# Exploring side chains on a nanobody designed against CcdB

The target is the toxin CcdB from Acidobacteriota: MAQFSVHANPNARSKGEVPYLLDVQSDLMSLLATRVVVPLYRPEGARSQALTRLTPEVRFQGMPLIAMVPEMAGIRGRDLGAAVGELASARKEILQAIDLLLTGF

The starting nanobody, numbered sequentially along its chain: QVQLVESGGGLVQAGGSLRLSCAASGFTSSINVMNWFRRAPGKEREFVAAINLGLGKTFYTDSVQGRFTISRDHAKNTVSLQMNSLRPEDTAVYYCAARVWEGAGLDSYWGQGTRVTVSA

Modelled complex:
Amino acid sequence: MAQFSVHANPNARSKGEVPYLLDVQSDLMSLLATRVVVPLYRPEGARSQALTRLTPEVRFQGMPLIAMVPEMAGIRGRDLGAAVGELASARKEILQAIDLLLTGF
Amino acid sequence: QVQLVESGGGLVQAGGSLRLSCAASGFTSSINVMNWFRRAPGKEREFVAAINLGLGKTFYTDSVQGRFTISRDHAKNTVSLQMNSLRPEDTAVYYCAARVWEGAGLDSYWGQGTRVTVSA
């Protein structure tokens, strides 16, 4: 498990809207049993929820997605499957959105 | 049986206020995020407000910022949307939604909606 690894959403009911989960947990904390994840929405499922810097747009393997940072949650690491890719290239935008969520700046 | 039930809709004049409520029942996992969406006649459903219950953080679409307030009543297991300074363009069916993490799976649940009509 590494920061900015991308995992498939295992839930059939929502994976059409939210195909992926983004692990945003610091690598320094990789021994913890939990991971902080951000759902990655398809644009049609998130278009009305765009909150500017709080919901940055990212591109994963050619697919445009919305990082719905306001919906981030801690989940058990054992419940995440294998990574299907990574989004280290979006590090700055994602961390800025998380900082904005947590601090208001 | 999982249910989200909205209430508090009605007819109100422009400039007025309404308070919507969403009662959640039957969930076996803790709800992580509660949302309000709305659908105006002939339009796509749009996001209105959200609360991340774990963090206590609230979010709003630009058109309602400063006029609407989402809040949690933990004692009643409800989430409310206080809508002030209402405008005719706020006329819509308002839906409550819940985002629930079940393991690594994210699931979504929706209420049936409550109608809000704002007359000029």
């Amino acid at each position: 498990m590494a920061q900015f690894s991308v995992h498939a959403n295992p839930n059939a009911r929502s994976k059409g809207e939210v195909p992926y989960l983004l692990d945003v947990q610091s690598d320094l904390m990789s021994l913890l049993a939990t991971r902080v994840v951000v759902p990655l929405y398809r644009p049609e499922g998130a278009r009305s929820q765009a909150l500017t810097r709080l919901t940055p747009e990212v591109r994963f393997q050619g697919m445009p997605l919305i990082a719905m940072v306001p919906e981030m949650a801690g989940i058990r690491g054992r419940d995440l499957g294998a990574a299907v890719g990574e989004l280290a290239s979006a590090r700055k935008e994602i961390l800025q959105a998380i900082d904005l969520l947590l601090t208001g700046f | 049986q999982v249910q989200l039930v909205e209430s508090g809709g009605g007819l109100v004049q422009a400039g007025g206020s309404l308070r919507l409520s969403c009662a959640a029942s039957g969930f076996t996992s803790s709800i992580n995020v509660m949302n309000w969406f709305r659908r105006a006649p002939g339009k796509e459903r749009e996001f209105v407000a959200a609360i991340n219950l774990g963090l206590g953080k609230t979010f709003y679409t630009d058109s309602v910022q400063g006029r609407f307030t989402i809040s949690r009543d933990h004692a009643k297991n409800t989430v409310s949307l206080q809508m002030n300074s209402l405008r005719p363009e706020d006329t819509a069916v308002y839906y409550c939604a819940a985002r629930v993490w079940e393991g690594a799976g994210l699931d979504s649940y929706w209420g049936q909606g409550t109608r809000v009509t704002v007359s000029a």

All structures and binding outcomes here are computed predictions, not measurements.

## Leu55Thr

The nanobody's Leu55, in the CDR2 loop, rests against CcdB's Leu101. What happens with a smaller, polar threonine?

The variant underperforms the start in silico and is dropped. The model cannot place it confidently, perhaps because threonine offers the target's leucine too little nonpolar surface.

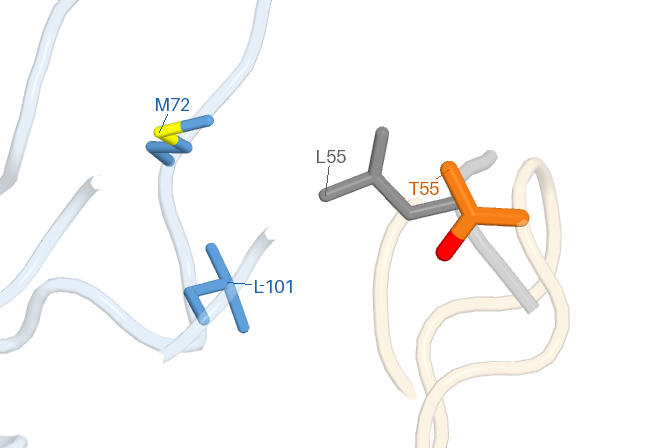
Leu55Thr overlaid on the starting pose, with the old side chain gray, the new one orange, and target Met72 and Leu101 blue. Only one of the repeated predictions is pictured each time, with dashes for its possible hydrogen bonds; some don't hold up in repeat predictions, and the text doesn't count them.

## Val33Thr

Val33, in CDR1, lies against the target's Glu71. How does threonine fare here?

The modelled interface improves, making this the running best. Thr33 keeps the contact, and the nanobody's Trp101 gains a hydrogen bond to Glu71's backbone, though its Ala104 leaves target Leu80. Threonine has nearly valine's shape, and its hydroxyl probably suits a charged neighbour better than a methyl does.

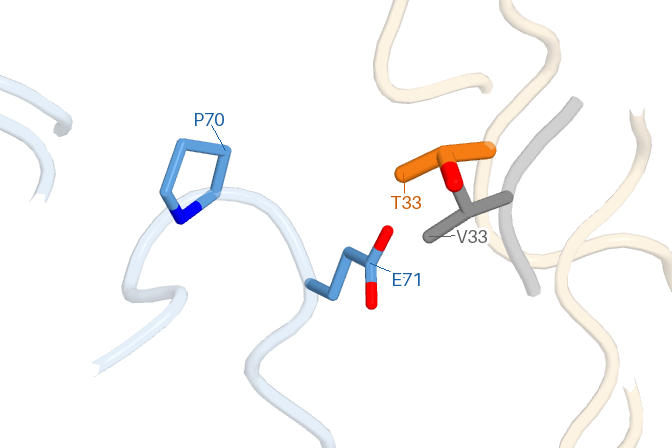
Val33Thr beside target Pro70 and Glu71.

## Asn32Asp + Ala104Ser

CDR1's Asn32 touches target Glu71 and hydrogen-bonds to Met72's backbone, while CDR3's Ala104 meets target Pro10 and Asp79. What do an acid and a hydroxyl bring?

This variant is far less likely to bind, by the model, and has no reliable pose. Asp32 may repel Glu71, but either replacement could be responsible.

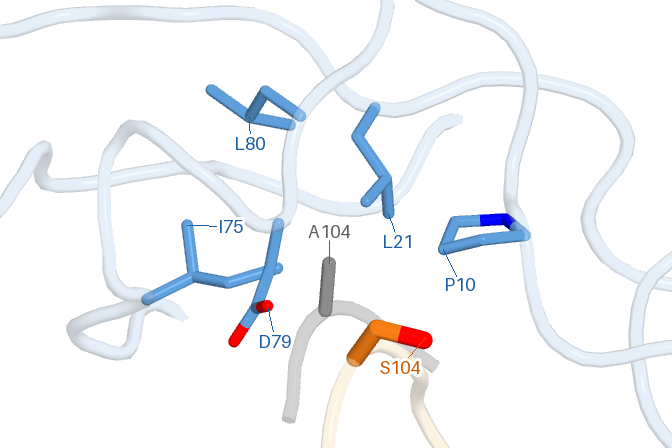
Ala104Ser with target Pro10, Asp79 and Leu80.

## Thr33Val + Lys57Tyr

Thr33 contacts target Glu71, and CDR2's Lys57 grazes target Leu101 and Leu102. What if valine returns and the lysine becomes tyrosine?

The pair falls far below the running best in silico, and its placement is uncertain. Giving up Thr33's hydroxyl plausibly contributes, though this variant cannot separate the two effects.

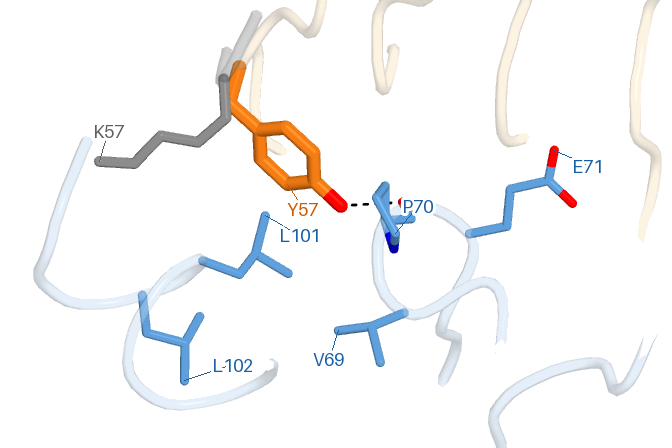
Lys57Tyr near target Pro70, Leu101 and Leu102.

## Leu55Phe + Gly103Pro

Leu55 leans on CcdB's Leu101, while CDR3's Gly103 brushes the target's Ile75 and Asp79. How do two rings fit?

The modelled interface deteriorates sharply, leaving no trustworthy contacts to inspect. Proline may restrict a backbone that needs glycine's freedom, or phenylalanine may be too bulky.

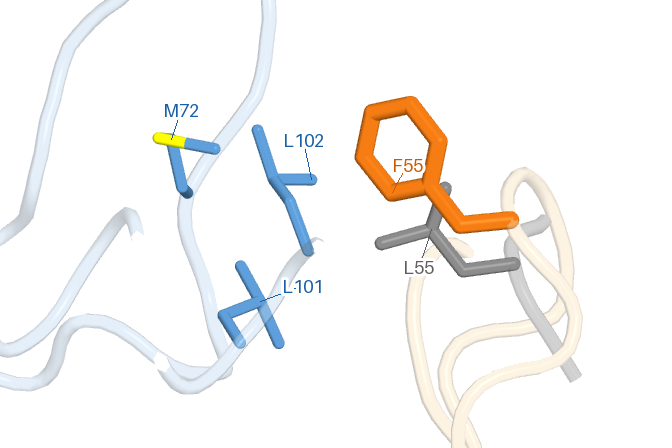
Leu55Phe with target Met72, Leu101 and Leu102.

## Trp101Phe + Leu106His

In CDR3, Trp101 covers a hydrophobic target patch of Leu21, Val37, Pro39, Ala73 and Ile75 and hydrogen-bonds to Glu71's backbone. The nanobody's Leu106 touches target Pro39 and Tyr41, its backbone bonding to Ser14. What follows from phenylalanine at 101 and histidine at 106?

The variant outperforms the running best by a wide margin in silico, so both replacements are carried forward with Thr33.

Phe101 covers the same patch without tryptophan's hydrogen bond. His106 keeps leucine's contacts, reaches target Val18, and adds a hydrogen bond to Glu71 and a backbone bond to Asn9. The nanobody's Asn32, Asn35 and Asn52 gain hydrogen bonds, while its Arg99 loses one to Tyr41. This richer polar network may explain the gain, which neither replacement can claim alone.

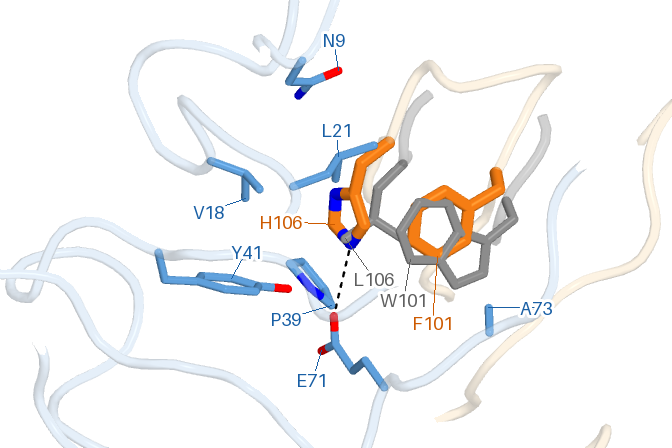
Trp101Phe + Leu106His among target Asn9, Val18, Leu21, Pro39, Tyr41 and Glu71.

## Thr33Ala + Asn52Gln

Thr33 sits against target Glu71, and CDR2's Asn52 hydrogen-bonds to the target backbone at Pro70 and Met72. What if one shrinks and the other lengthens?

Binding becomes much less likely, by the model. Both new side chains only skim their partners. Alanine is probably too short to pack, and glutamine's extra carbon may carry its amide out of bonding position.

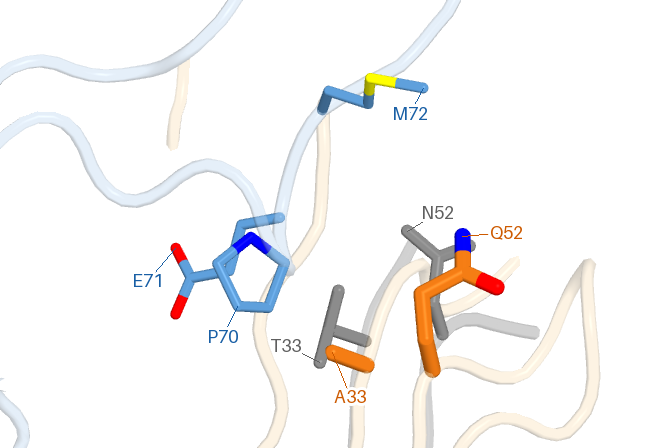
Thr33Ala + Asn52Gln beside target Pro70, Glu71 and Met72.

## Gly105Asn + Ser108Thr

In CDR3, Gly105 lightly touches the target's Asn9, Pro10 and Asn11, and Ser108's backbone hydrogen-bonds to target Arg13. Is there room for larger polar residues?

The variant underperforms heavily in silico, with no dependable pose. Asparagine's size or threonine's branching might disturb how the two loops meet.

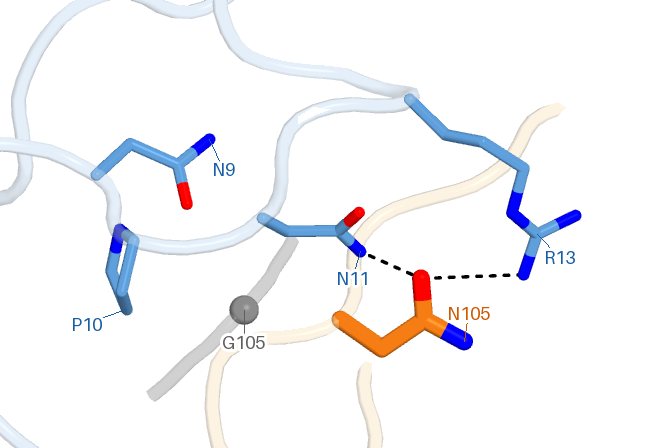
Gly105Asn with target Asn9, Pro10, Asn11 and Arg13.

## Asn32Tyr + Ala104Ile

Asn32 now hydrogen-bonds to the backbone of target Glu71, and Ala104 nestles among target Pro10, Asp79 and Leu80. What does added bulk do?

It brings a steep deterioration in the modelled interface, and the docking is unresolved. Crowding at either site is a plausible cause.

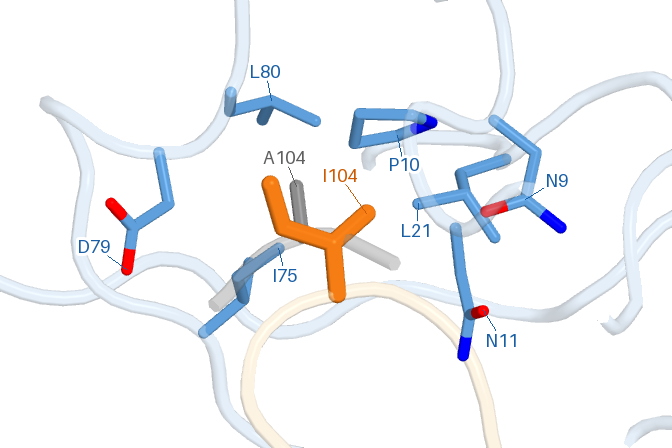
Ala104Ile among target Pro10, Ile75, Asp79 and Leu80.

## Lys57Tyr

In the running best, Lys57 lies along CcdB's Leu101. How does tyrosine do on its own?

It greatly underperforms in silico. Tyr57 contacts target Leu101 and Leu102 and hydrogen-bonds to the latter's backbone. However, the nanobody's Leu55 loses Leu101, and its Asn32 and Asn35 lose hydrogen bonds. The local gain seems to cost more elsewhere.

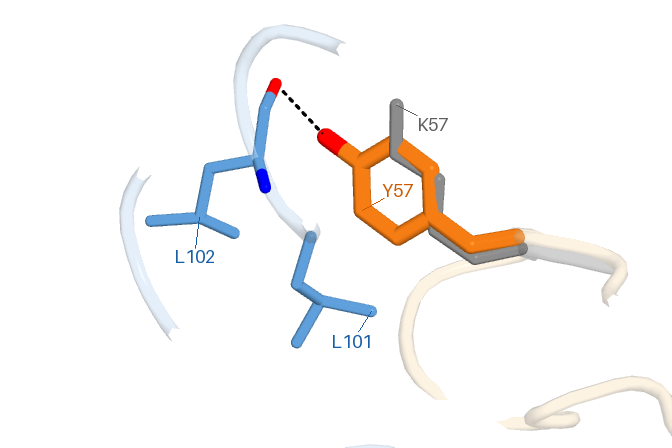
Lys57Tyr against target Leu101 and Leu102.

## Leu55Trp

Leu55 also contacts target Leu101. Does this spot suit a much larger hydrophobic residue?

By the model, the variant is less likely to bind. Trp55 spreads across target Met72, Leu101 and Leu102, but the nanobody's Asn32 and Asn52 lose their bonds to the Glu71 and Met72 backbone. Those may matter more than the extra packing or Arg99's regained bond to target Tyr41.

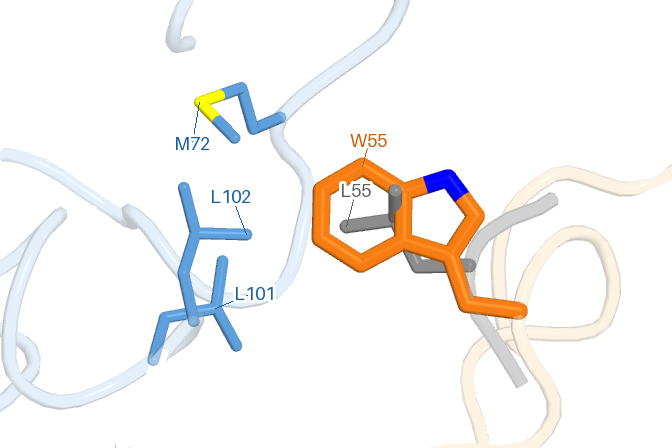
Leu55Trp beside target Met72, Leu101 and Leu102.

## Lys57Ile

Lys57 is charged, yet its target partner, Leu101, is nonpolar. What about isoleucine?

The modelled interface deteriorates. Ile57 reaches target Leu101 and Leu102, but the nanobody's Leu55 again loses its contact. As with tyrosine, a stiffer side chain at 57 may compete with its neighbour for the same helix.

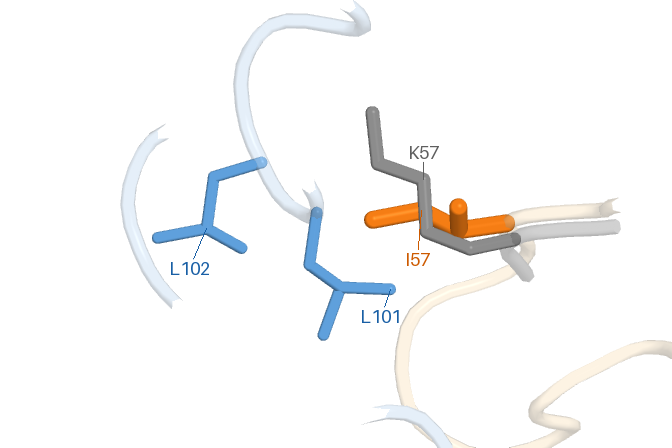
Lys57Ile with target Leu101 and Leu102.

## Asn52Phe + Phe101Leu

Asn52 bonds to the target backbone at Pro70 and Met72, and Phe101 occupies the hydrophobic patch. What if the first gains a ring and the second loses one?

Predicted binding becomes far less likely, and no convincing pose emerges. Phenylalanine cannot make asparagine's side-chain hydrogen bonds, and leucine may underfill the patch, so both are suspects.

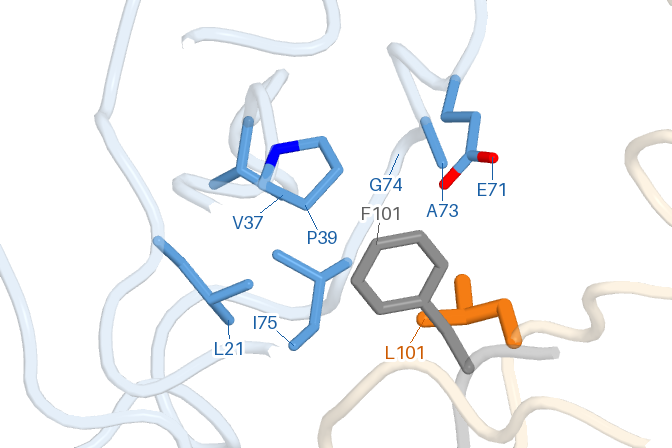
Phe101Leu among target Leu21, Val37, Pro39, Ala73 and Ile75.

## Gly105Ser + His106Tyr

Gly105 skims the target loop around Asn11. His106 contacts target Val18, Pro39 and Tyr41 and hydrogen-bonds to Asn9, Ser14 and Glu71. How do serine and tyrosine compare?

They outperform in silico, giving a new running best. Ser105 hydrogen-bonds to Asn11, and Tyr106 retains all of histidine's partners. Framework Phe47 gains a backbone bond to target Ser48, while the nanobody's Phe101 and Asp107 lose packing against Pro39 and Arg13, respectively. Serine's new bond or tyrosine's fit could explain the improvement.

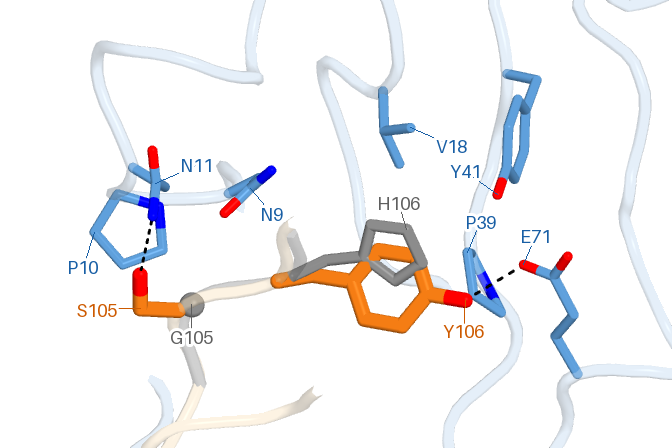
Gly105Ser + His106Tyr with target Asn11, Val18, Pro39, Tyr41 and Glu71.

## Tyr106Arg

Tyr106 lies against target Val18, Pro39 and Tyr41 while bonding to the acidic Glu71. Would a positive charge suit this site?

The variant is much less likely to bind, by the model, which finds no secure placement. Although arginine could in principle pair with glutamate, the site seems to prefer a ring that both packs and hydrogen-bonds.

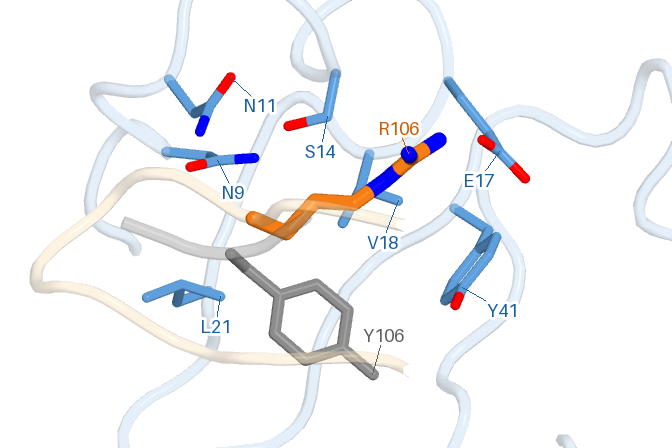
Tyr106Arg overlaid on the earlier pose, near target Ser14, Glu17, Val18 and Tyr41.

## Thr33His

Thr33 presses against target Glu71. Can histidine, another hydrogen-bond donor, take its place?

The modelled interface deteriorates severely, with no clear pose. The ring is probably too large for a space that accommodates valine and threonine.

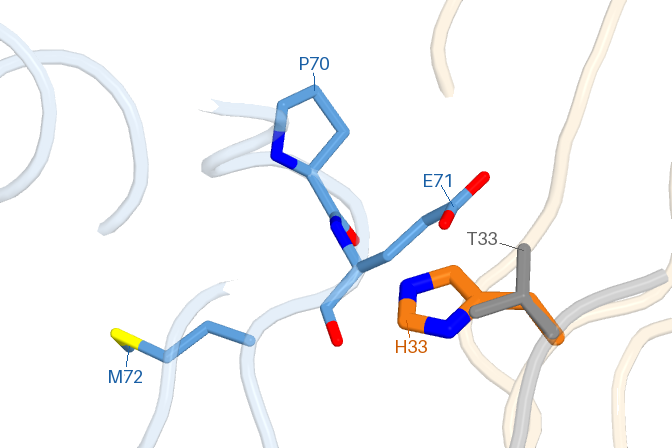
Thr33His overlaid on the earlier pose, beside target Pro70, Glu71 and Met72.

## Asn35His + Gly103Val

CDR1's Asn35 hydrogen-bonds to target Gln49, and Gly103 sits at the edge of target Ile75 and Asp79. What happens when both grow?

The pair underperforms substantially in silico and cannot be positioned with confidence. Histidine may disrupt the bond, or valine may strain the CDR3 backbone.

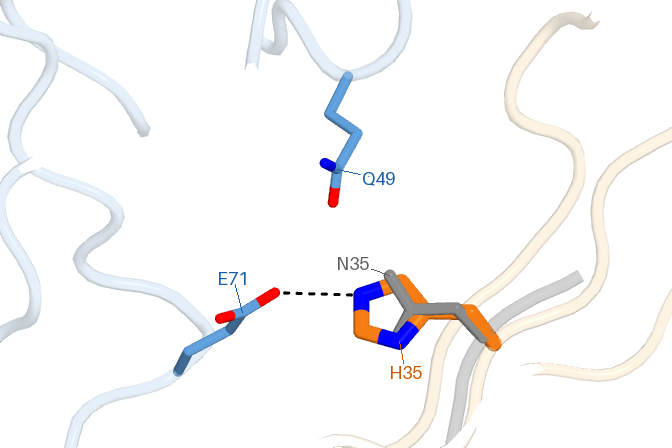
Asn35His near target Gln49 and Glu71.

## Val33Thr + Trp101Phe + Gly105Ser + Leu106Tyr

The overall best design carries these four replacements. It far outperforms the start in silico, and its interface is confidently predicted.

Its sequence is: QVQLVESGGGLVQAGGSLRLSCAASGFTSSINTMNWFRRAPGKEREFVAAINLGLGKTFYTDSVQGRFTISRDHAKNTVSLQMNSLRPEDTAVYYCAARVFEGASYDSYWGQGTRVTVSA

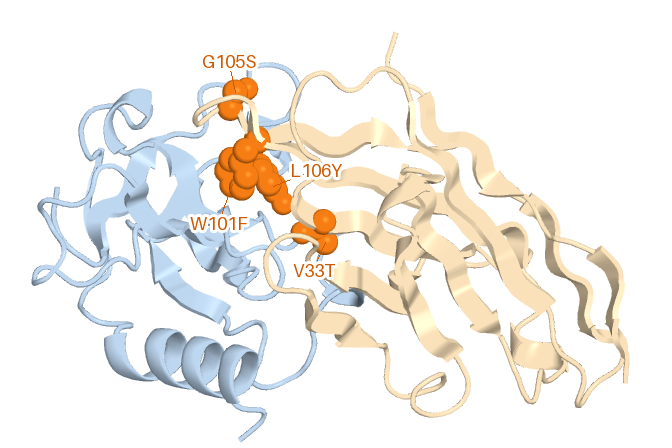
The whole final complex, with CcdB pale blue, the nanobody pale orange, and side chains that differ from the start as orange spheres.

## What CcdB wants from a binder

The predictions favor two aromatic anchors in CDR3: phenylalanine at 101, over the target's Leu21, Val37, Ala73 and Ile75, and tyrosine or histidine at 106, packing beside target Tyr41 and bonding to Glu71. Small residues at 103 to 105 accompany them, although those positions are only varied in pairs.

Around target Pro70 to Met72, the model favors compact polar side chains, namely the nanobody's Asn32, Thr33 and Asn52, with its Asn35 bonding to target Gln49. Against the target's Leu101, it prefers a medium hydrophobic leucine at 55 and a flexible lysine at 57.

Other nanobody residues support the predicted interface but are never varied. Arg99 and Asp107 form salt bridges with target Glu71 and Arg13, and framework Phe37, Phe47 and Phe59 supply packing.

The predictions argue against arginine at 106, a ring at 33, threonine at 55, and bulkier hydrophobic groups at 55 or 57, where added contact comes at the expense of contacts elsewhere.